# Side-chain replacements in a minibinder against a Chlamydiia acetyl transferase

The binder covers a patch of the Amino Group Acetyl Transferase from Chlamydiia where a helix, carrying two phenylalanines, an arginine and a cysteine, lies beside a largely nonpolar loop.

Target sequence: MTTMRDPLLEIRYTVPEDAHYMRLWLNDPKILRGFPLKTEAEIRDSVNFWVSFYRCRSSLTAVYNGEVAGVATLILNPYVKVAHHSLLSIIVGEKFRNKGVGTALLNNLLHLGKTQLKLELVYLEVYEGNPAIHLYERFGFVEVGRQKTFYKDELGYLAKITMERVL

Starting minibinder, 81 residues: GPPPTVIQVRDKQGRRAVFVRYQQPSTGESKEALFLLELLQDLNLEDLQRRIKVALIHQGADDEIIDFVMEIVETREFLNQ

Predicted structure:
């Protein structure tokens, strides 16, 4: 069996202390521009919300060479009619980009969603032009919708692209 | 503040439900949720507990509220009422 594993890269369940790193990453403008967040309060509240899914074992953390490098979360739904699908969110620290962290997180999170959480579908939302779209396409996500003027910033409007993958 | 209320009740049609009421320590806001057991008929115990936990997370419940509620709903005595 041939595998291209990075021996420096480990995937584990998220713990509450990982929130510290997520807040640091979202204070980086390069990362923050991929999220609809602006204020410190919005960042804090979003990180607290995402990290709370450690209680459901639906969030994974990547550790690269001993450093917390990224977090990916399946945001589970509380309503019976939609409990079979989940929204996905990923944050990777800037210094850990292009090291396979996003790929490893996504691969393990989709496997977790199918085998442990019994999810049937995962979806995500991404700004138009975000290079992460290529990663999602490689993992079998397909665009299912687009809202052209969804995000507003000082440079104009960006579309929100919704992508999904059947598990 | 008062501890959360976590009890089994019956709705108007006599259907069993889990009722949760709590006051949010961080904001003082009172919140409630109701989980009909009939809608979870095919549900094993883990799925009921998971649904309650997920709903509390979506309501933004403080950690101590989630801990208290889950300790109660995960006991055999509560579920055998």
């Amino acid at each position: 069996m041939t595998t291209m594993r990075d021996p420096l890269l480990e995937i584990r369940y998220t713990v509450p202390e990982d929130a510290h790193y997520m807040r640091l990453w979202l204070n980086d403008p390069k990362i923050l521009r991929g999220f609809p967040l602006k204020t410190e309060a919005e960042i804090r509240d979003s990180v607290n919300f995402w990290v709370s899914f450690y209680r459901c074992r639906s969030s994974l953390t990547a550790v690269y060479n001993g450093e917390v490098a990224g977090v990916a979360t399946l945001i589970l739904n509380p309503y019976v009619k939609v409990a079979h699908h989940s929204l996905l969110s990923i944050i990777v620290g800037e210094k850990f980009r292009n090291k396979g962290v996003g790929t490893a997180l996504l691969n393990n999170l989709l496997h977790l969603g199918k085998t442990q959480l019994k999810l049937e579908l995962v979806y995500l939302e991404v700004y138009e032009g975000n290079p992460a779209i290529h990663l999602y396409e490689r993992f079998g996500f397909v665009e299912v919708g687009r809202q052209k003027t969804f995000y507003k910033d000082e440079l104009g409007y960006l579309a929100k692209i919704t992508m999904e993958r059947v598990l | 503040g008062p501890p959360p209320t976590v009890i089994q009740v019956r709705d108007k049609q006599g259907r069993r439900a889990v009722f949760v009421r709590y006051q949010q320590p961080s904001t003082g806001e009172s919140k409630e949720a109701l989980f009909l057991l009939e809608l979870l008929q095919d549900l094993n115990l883990e799925d009921l507990q998971r649904r309650i936990k997920v709903a509390l997370i979506h309501q933004g419940a403080d950690d101590e509220i989630i801990d208290f509620v889950m300790e109660i709903v995960e006991t055999r005595e509560f579920l055998n009422q």

All structures and outcomes here are computed predictions, with no experiment behind them. Each mutant is compared with the parent sequence, meaning the best design up to that point.

## Aspartate in place of Leu39 and arginine in place of Ala55

After the binder takes aspartate in place of Leu39 and arginine in place of Ala55, does predicted binding go down?

No, it goes up instead. In the binder's first helix, Leu39 has no lasting target contact, whereas aspartate rests against target Val80. In the second helix, Ala55 only grazes target Pro78, whereas the longer arginine donates a hydrogen bond to its backbone. Binder Arg51 loses its own bond to that backbone, and binder Arg50 gains contact with target Leu76. Neither replacement can be credited alone, and both carry forward.

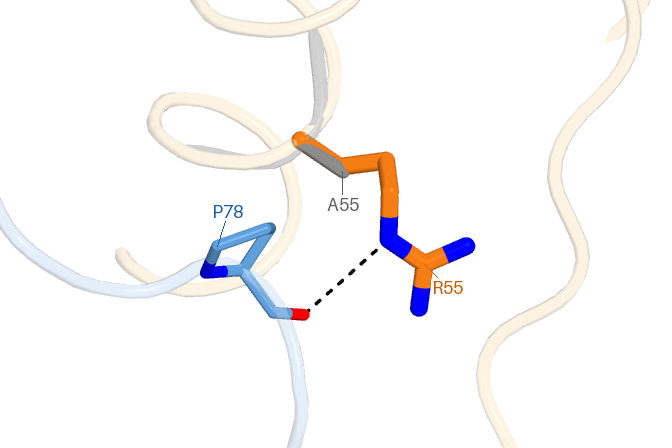
Arginine in place of binder Ala55 beside target Pro78, with the old side chain gray, the new one orange and the target blue. The close-ups each come from a single predicted structure, whose polar contacts are dashed; the text follows the consensus of the predictions, so the two can differ.

## Methionine in place of His58

With methionine in place of His58, is the binder predicted to become less sticky toward the target?

Yes, far less sticky. His58, in the second helix, lies against target Phe49 and Pro78 and hydrogen-bonds to the backbone of target Leu76. Methionine keeps the packing but loses the bond, and binder Asp39 leaves target Val80. A flexible chain may fill this site less well than a rigid ring.

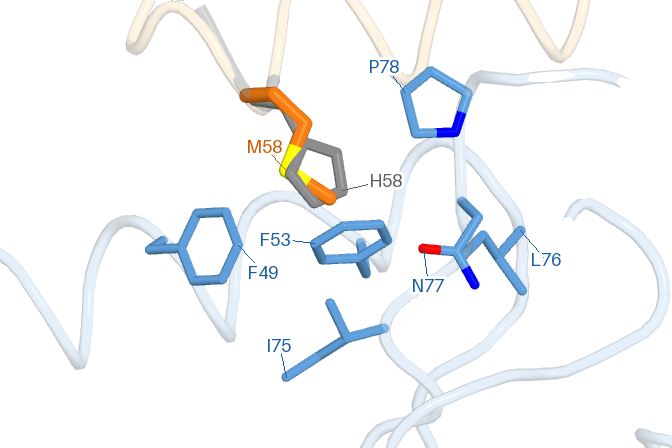
Methionine in place of binder His58, near target Phe49, Leu76 and Pro78.

## Valine in place of His58

Is the mutant with valine in place of His58 worth pursuing for binding?

No, it is predicted to bind much worse. Valine retains target Pro78 but loses Phe49 and the bond to Leu76, probably because it is short and has no side-chain donor. Binder Asp39 again parts from target Val80.

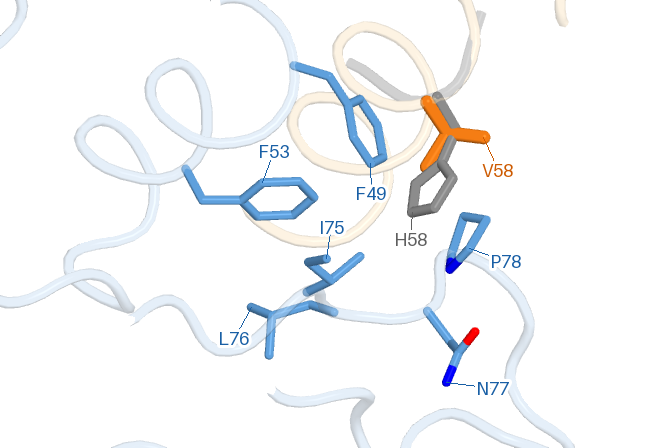
Valine in place of binder His58, near target Phe49, Leu76 and Pro78.

## Methionine in place of Ile66

With methionine in place of Ile66, does computed binding fall?

No, it rises. Both side chains reach from the binder's third helix to lie against target Arg55. The new contacts appear elsewhere, as binder Arg50 meets target Cys56 and Leu117. Unbranched methionine may let the helices settle more closely onto the target. It joins the parent sequence.

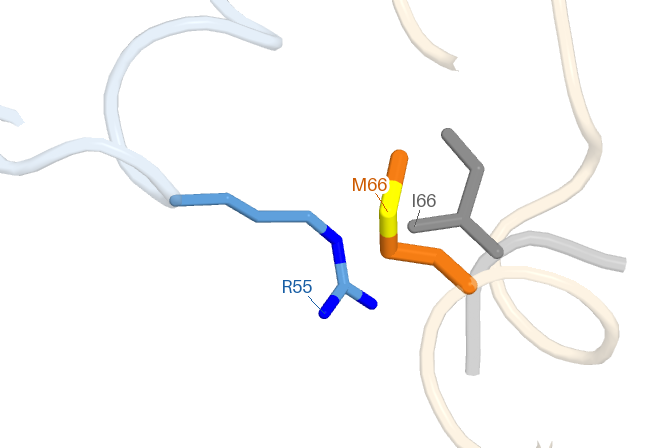
Methionine in place of binder Ile66, beside target Arg55.

## Phenylalanine in place of His58

Does phenylalanine in place of His58 make the binder less sticky?

No, it is predicted to be about equally sticky. Phenylalanine keeps contact with target Phe49 and Pro78 while giving up the backbone bond to Leu76. Methionine has those same contacts yet fares badly in the previous parent, which suggests that a flat aromatic ring matters more than the bond. The parent sequence keeps histidine.

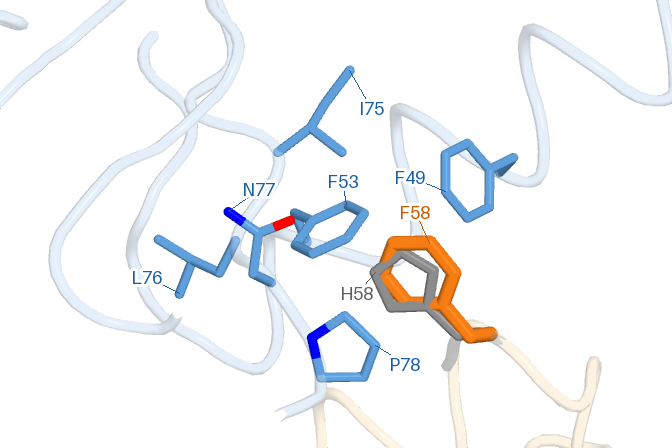
Phenylalanine in place of binder His58, near target Phe49, Leu76 and Pro78.

## Glutamate in place of Arg50 and methionine in place of His58

Is glutamate in place of Arg50, together with methionine in place of His58, worth pursuing?

No, modelled binding is far weaker. Arg50, in the second helix, spans target Cys56, Leu76 and Leu117, but the shorter, oppositely charged glutamate touches only Leu76. Methionine again lacks histidine's backbone bond. Binder Lys53 also stops packing against target Arg55, and binder Arg55 loses its bond to target Pro78. Since this methionine is already costly alone, glutamate's share is uncertain.

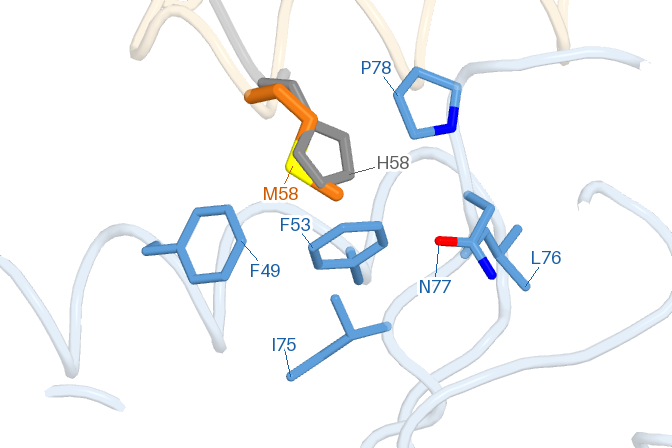
Methionine in place of binder His58 in the double mutant, near target Phe49, Leu76 and Pro78.

## Leucine in place of Lys53

After the binder takes leucine in place of Lys53, does predicted binding weaken?

No, it strengthens. This second-helix lysine lies across target Arg55 and Cys56 and hydrogen-bonds to the arginine's backbone. Leucine keeps both packing contacts without the bond, while binder Arg50 gains a hydrogen bond to the backbone of target Cys56. Removing a positive charge beside the target's arginine plausibly helps. Leucine carries forward.

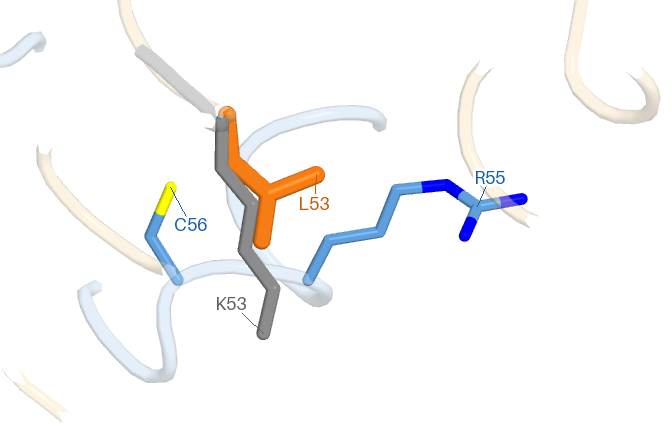
Leucine in place of binder Lys53, beside target Arg55 and Cys56.

## Serine in place of His58

With serine in place of His58, is the binder expected to be less sticky?

Yes, it is. Small, polar serine touches target Pro78 but loses Phe49 and the bond to Leu76, consistent with a site that prefers a ring. The contacts do not explain why the penalty is milder than with methionine or valine, though the parent differs.

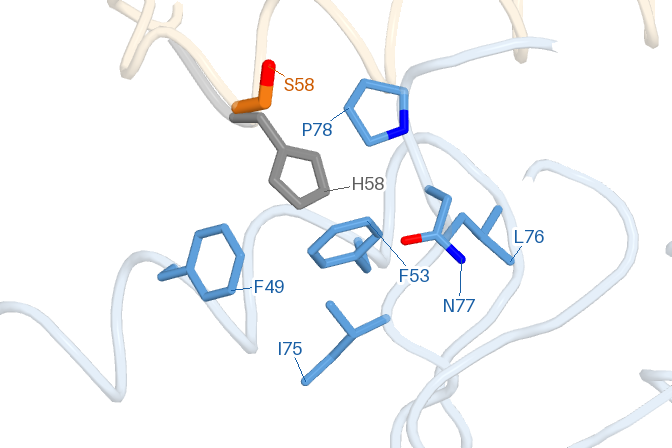
Serine in place of binder His58, near target Phe49, Leu76 and Pro78.

## Isoleucine in place of Val54 and tyrosine in place of Asp63

Is the mutant with isoleucine in place of Val54 and tyrosine in place of Asp63 worth taking further?

No, its predicted binding is much worse. In the second helix, isoleucine meets target Leu76, Asn77 and Pro78 just as valine does. In the third, tyrosine trades aspartate's salt bridge with target Arg55 for contact with target Ser52 and Tyr54. Binder Arg50 loses target Leu117 and its bond to Cys56, while binder Arg55 rests on target Pro78 instead of bonding to it. Added bulk may shift the binder, but either replacement could be responsible.

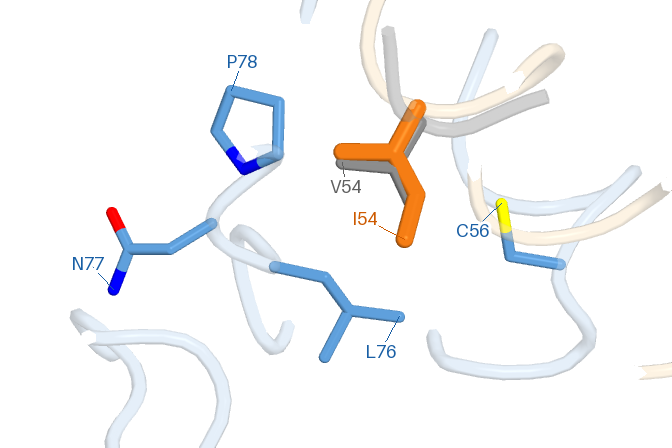
Isoleucine in place of binder Val54, near target Cys56, Leu76, Asn77 and Pro78.

## Methionine in place of binder Arg55

With methionine in place of the binder's Arg55, does computed binding go down?

No, it stays about level. In this parent, the arginine bonds to the backbone of target Pro78 and leans on Tyr79. Methionine makes nonpolar contact with both, which may offset the missing bond. Binder Arg51 loses touch with target Val80. The parent sequence retains arginine.

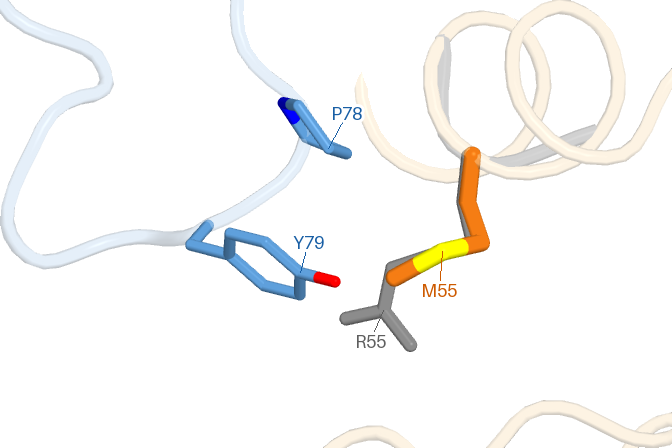
Methionine in place of binder Arg55, beside target Pro78 and Tyr79.

## Tyrosine in place of Arg50

Does tyrosine in place of Arg50 leave the binder less sticky?

Yes, far less, according to the prediction. Tyrosine keeps target Leu76 but loses Leu117 and Cys56, backbone bond included. Binder Asp39 also separates from target Val80, and binder Arg55 from target Pro78 and Tyr79. A stiff ring apparently cannot match arginine's flexible reach and hydrogen-bonding tip.

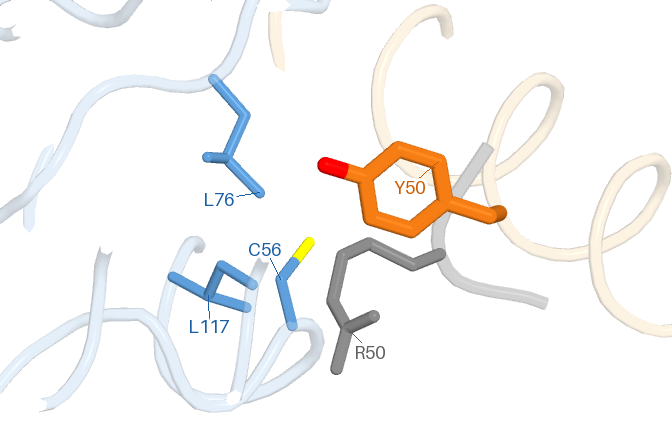
Tyrosine in place of binder Arg50, near target Cys56, Leu76 and Leu117.

## Phenylalanine in place of Ile57

Is phenylalanine in place of Ile57 worth pursuing for binding?

No, it is predicted to bind far worse. Ile57 projects from the second helix onto target Phe49, Ser52 and Phe53. The mutant cannot be placed reliably on the target, so its contacts are unknown. The ring may simply be too large for the space.

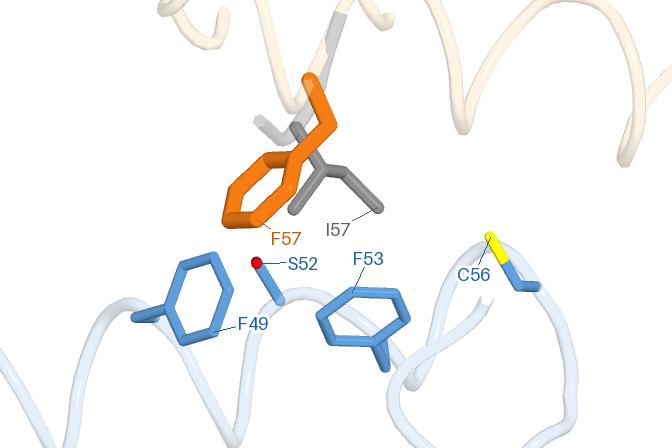
Phenylalanine in place of binder Ile57, with target Phe49, Ser52, Phe53 and Cys56.

## Methionine in place of Arg51

With methionine in place of Arg51, does modelled binding drop?

Yes, it drops steeply. Arg51, in the second helix, touches target Val80, and methionine touches both Val80 and Tyr79. Binder Arg55 also gains packing with target Pro78. However, binder Asp39 loses target Val80, and binder Arg50 loses both its packing and its bond with target Cys56. Arg51 may help hold these other binder residues in position.

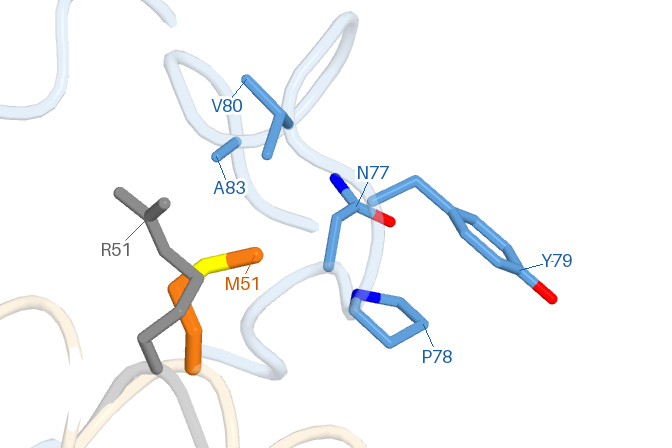
Methionine in place of binder Arg51, near target Pro78, Tyr79 and Val80.

## Valine in place of Ile57

Is the binder predicted to be less sticky with valine in place of Ile57?

Yes, less sticky. One carbon smaller, valine keeps target Ser52 and Phe53 but no longer reaches Phe49. Binder Val54 gains target Cys56 as binder Arg50 loses its packing there, and binder His58 gains target Phe53. These adjustments seem insufficient to make up for an underfilled site.

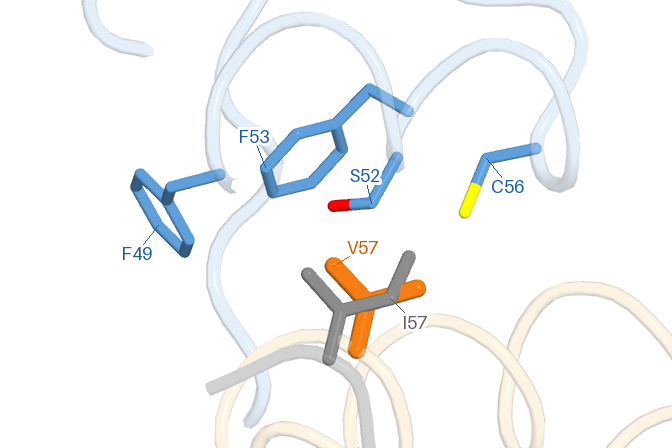
Valine in place of binder Ile57, near target Phe49, Ser52, Phe53 and Cys56.

## Glutamate in place of His58

Is the mutant with glutamate in place of His58 worth taking further?

No, it is expected to bind worse. Glutamate keeps target Pro78 and finds a hydrogen bond to Tyr79, but loses Phe49 and the bond to Leu76. A charged carboxylate is probably a poor substitute for a ring in these nonpolar surroundings.

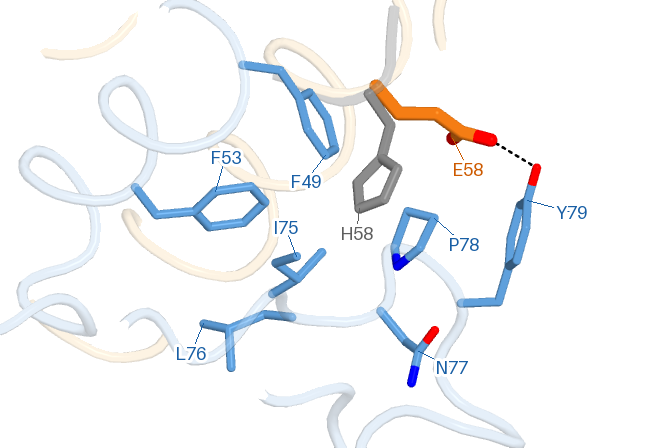
Glutamate in place of binder His58, near target Phe49, Leu76, Pro78 and Tyr79.

## Serine in place of Asp63

After the binder takes serine in place of Asp63, does predicted binding go down?

No, it stays roughly level. The salt bridge to target Arg55 disappears, but serine hydrogen-bonds to that residue through both its side chain and its backbone, which may compensate. The parent sequence keeps aspartate.

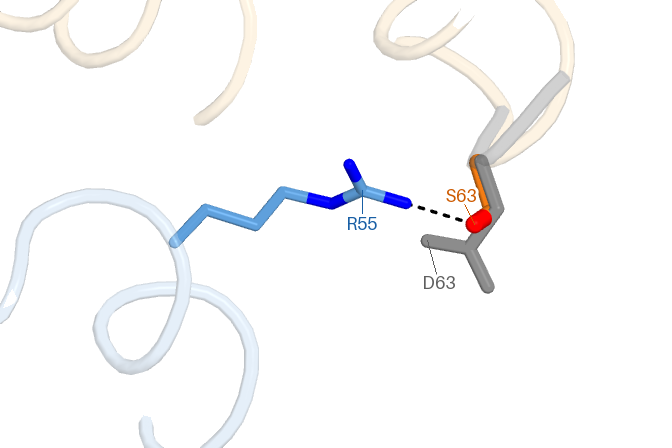
Serine in place of binder Asp63, beside target Arg55.

## The final design and what the predictions favor

The best design has aspartate in place of Leu39, leucine in place of Lys53, arginine in place of Ala55 and methionine in place of Ile66. Its predicted binding is far better than the starting design's, and its interface is modelled with confidence.

Final sequence: GPPPTVIQVRDKQGRRAVFVRYQQPSTGESKEALFLLEDLQDLNLEDLQRRILVRLIHQGADDEIMDFVMEIVETREFLNQ

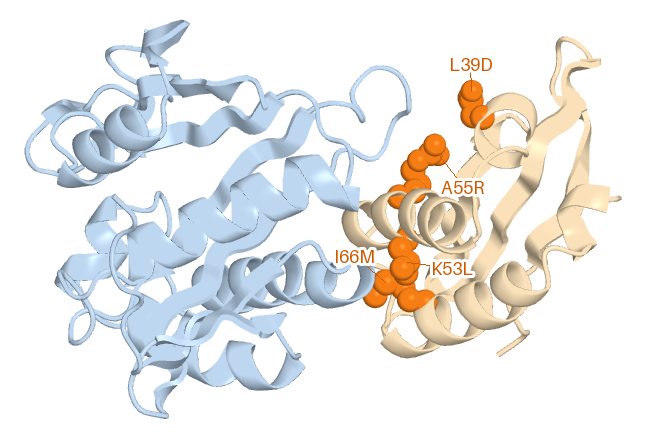
The whole final complex, with the target pale blue, the binder pale orange and side chains that differ from the start as orange spheres.

The predictions favor an interface carried by the binder's second helix. Position 57 suits isoleucine, sized to meet target Phe49 and Phe53, and position 58 suits a histidine or phenylalanine ring against target Phe49 and Pro78. Arginine is favored at 50 and 51, and leucine over lysine at 53. Binder Val54 lies along the target loop, while position 55 accepts a long arginine or methionine. On the third helix, Met66, Asp67 and either aspartate or serine at 63 engage target Arg55.

The predictions argue against a larger or smaller residue at binder position 57, a nonaromatic one at 58, tyrosine at 50, methionine at 51, and enlarging 54 and 63 together.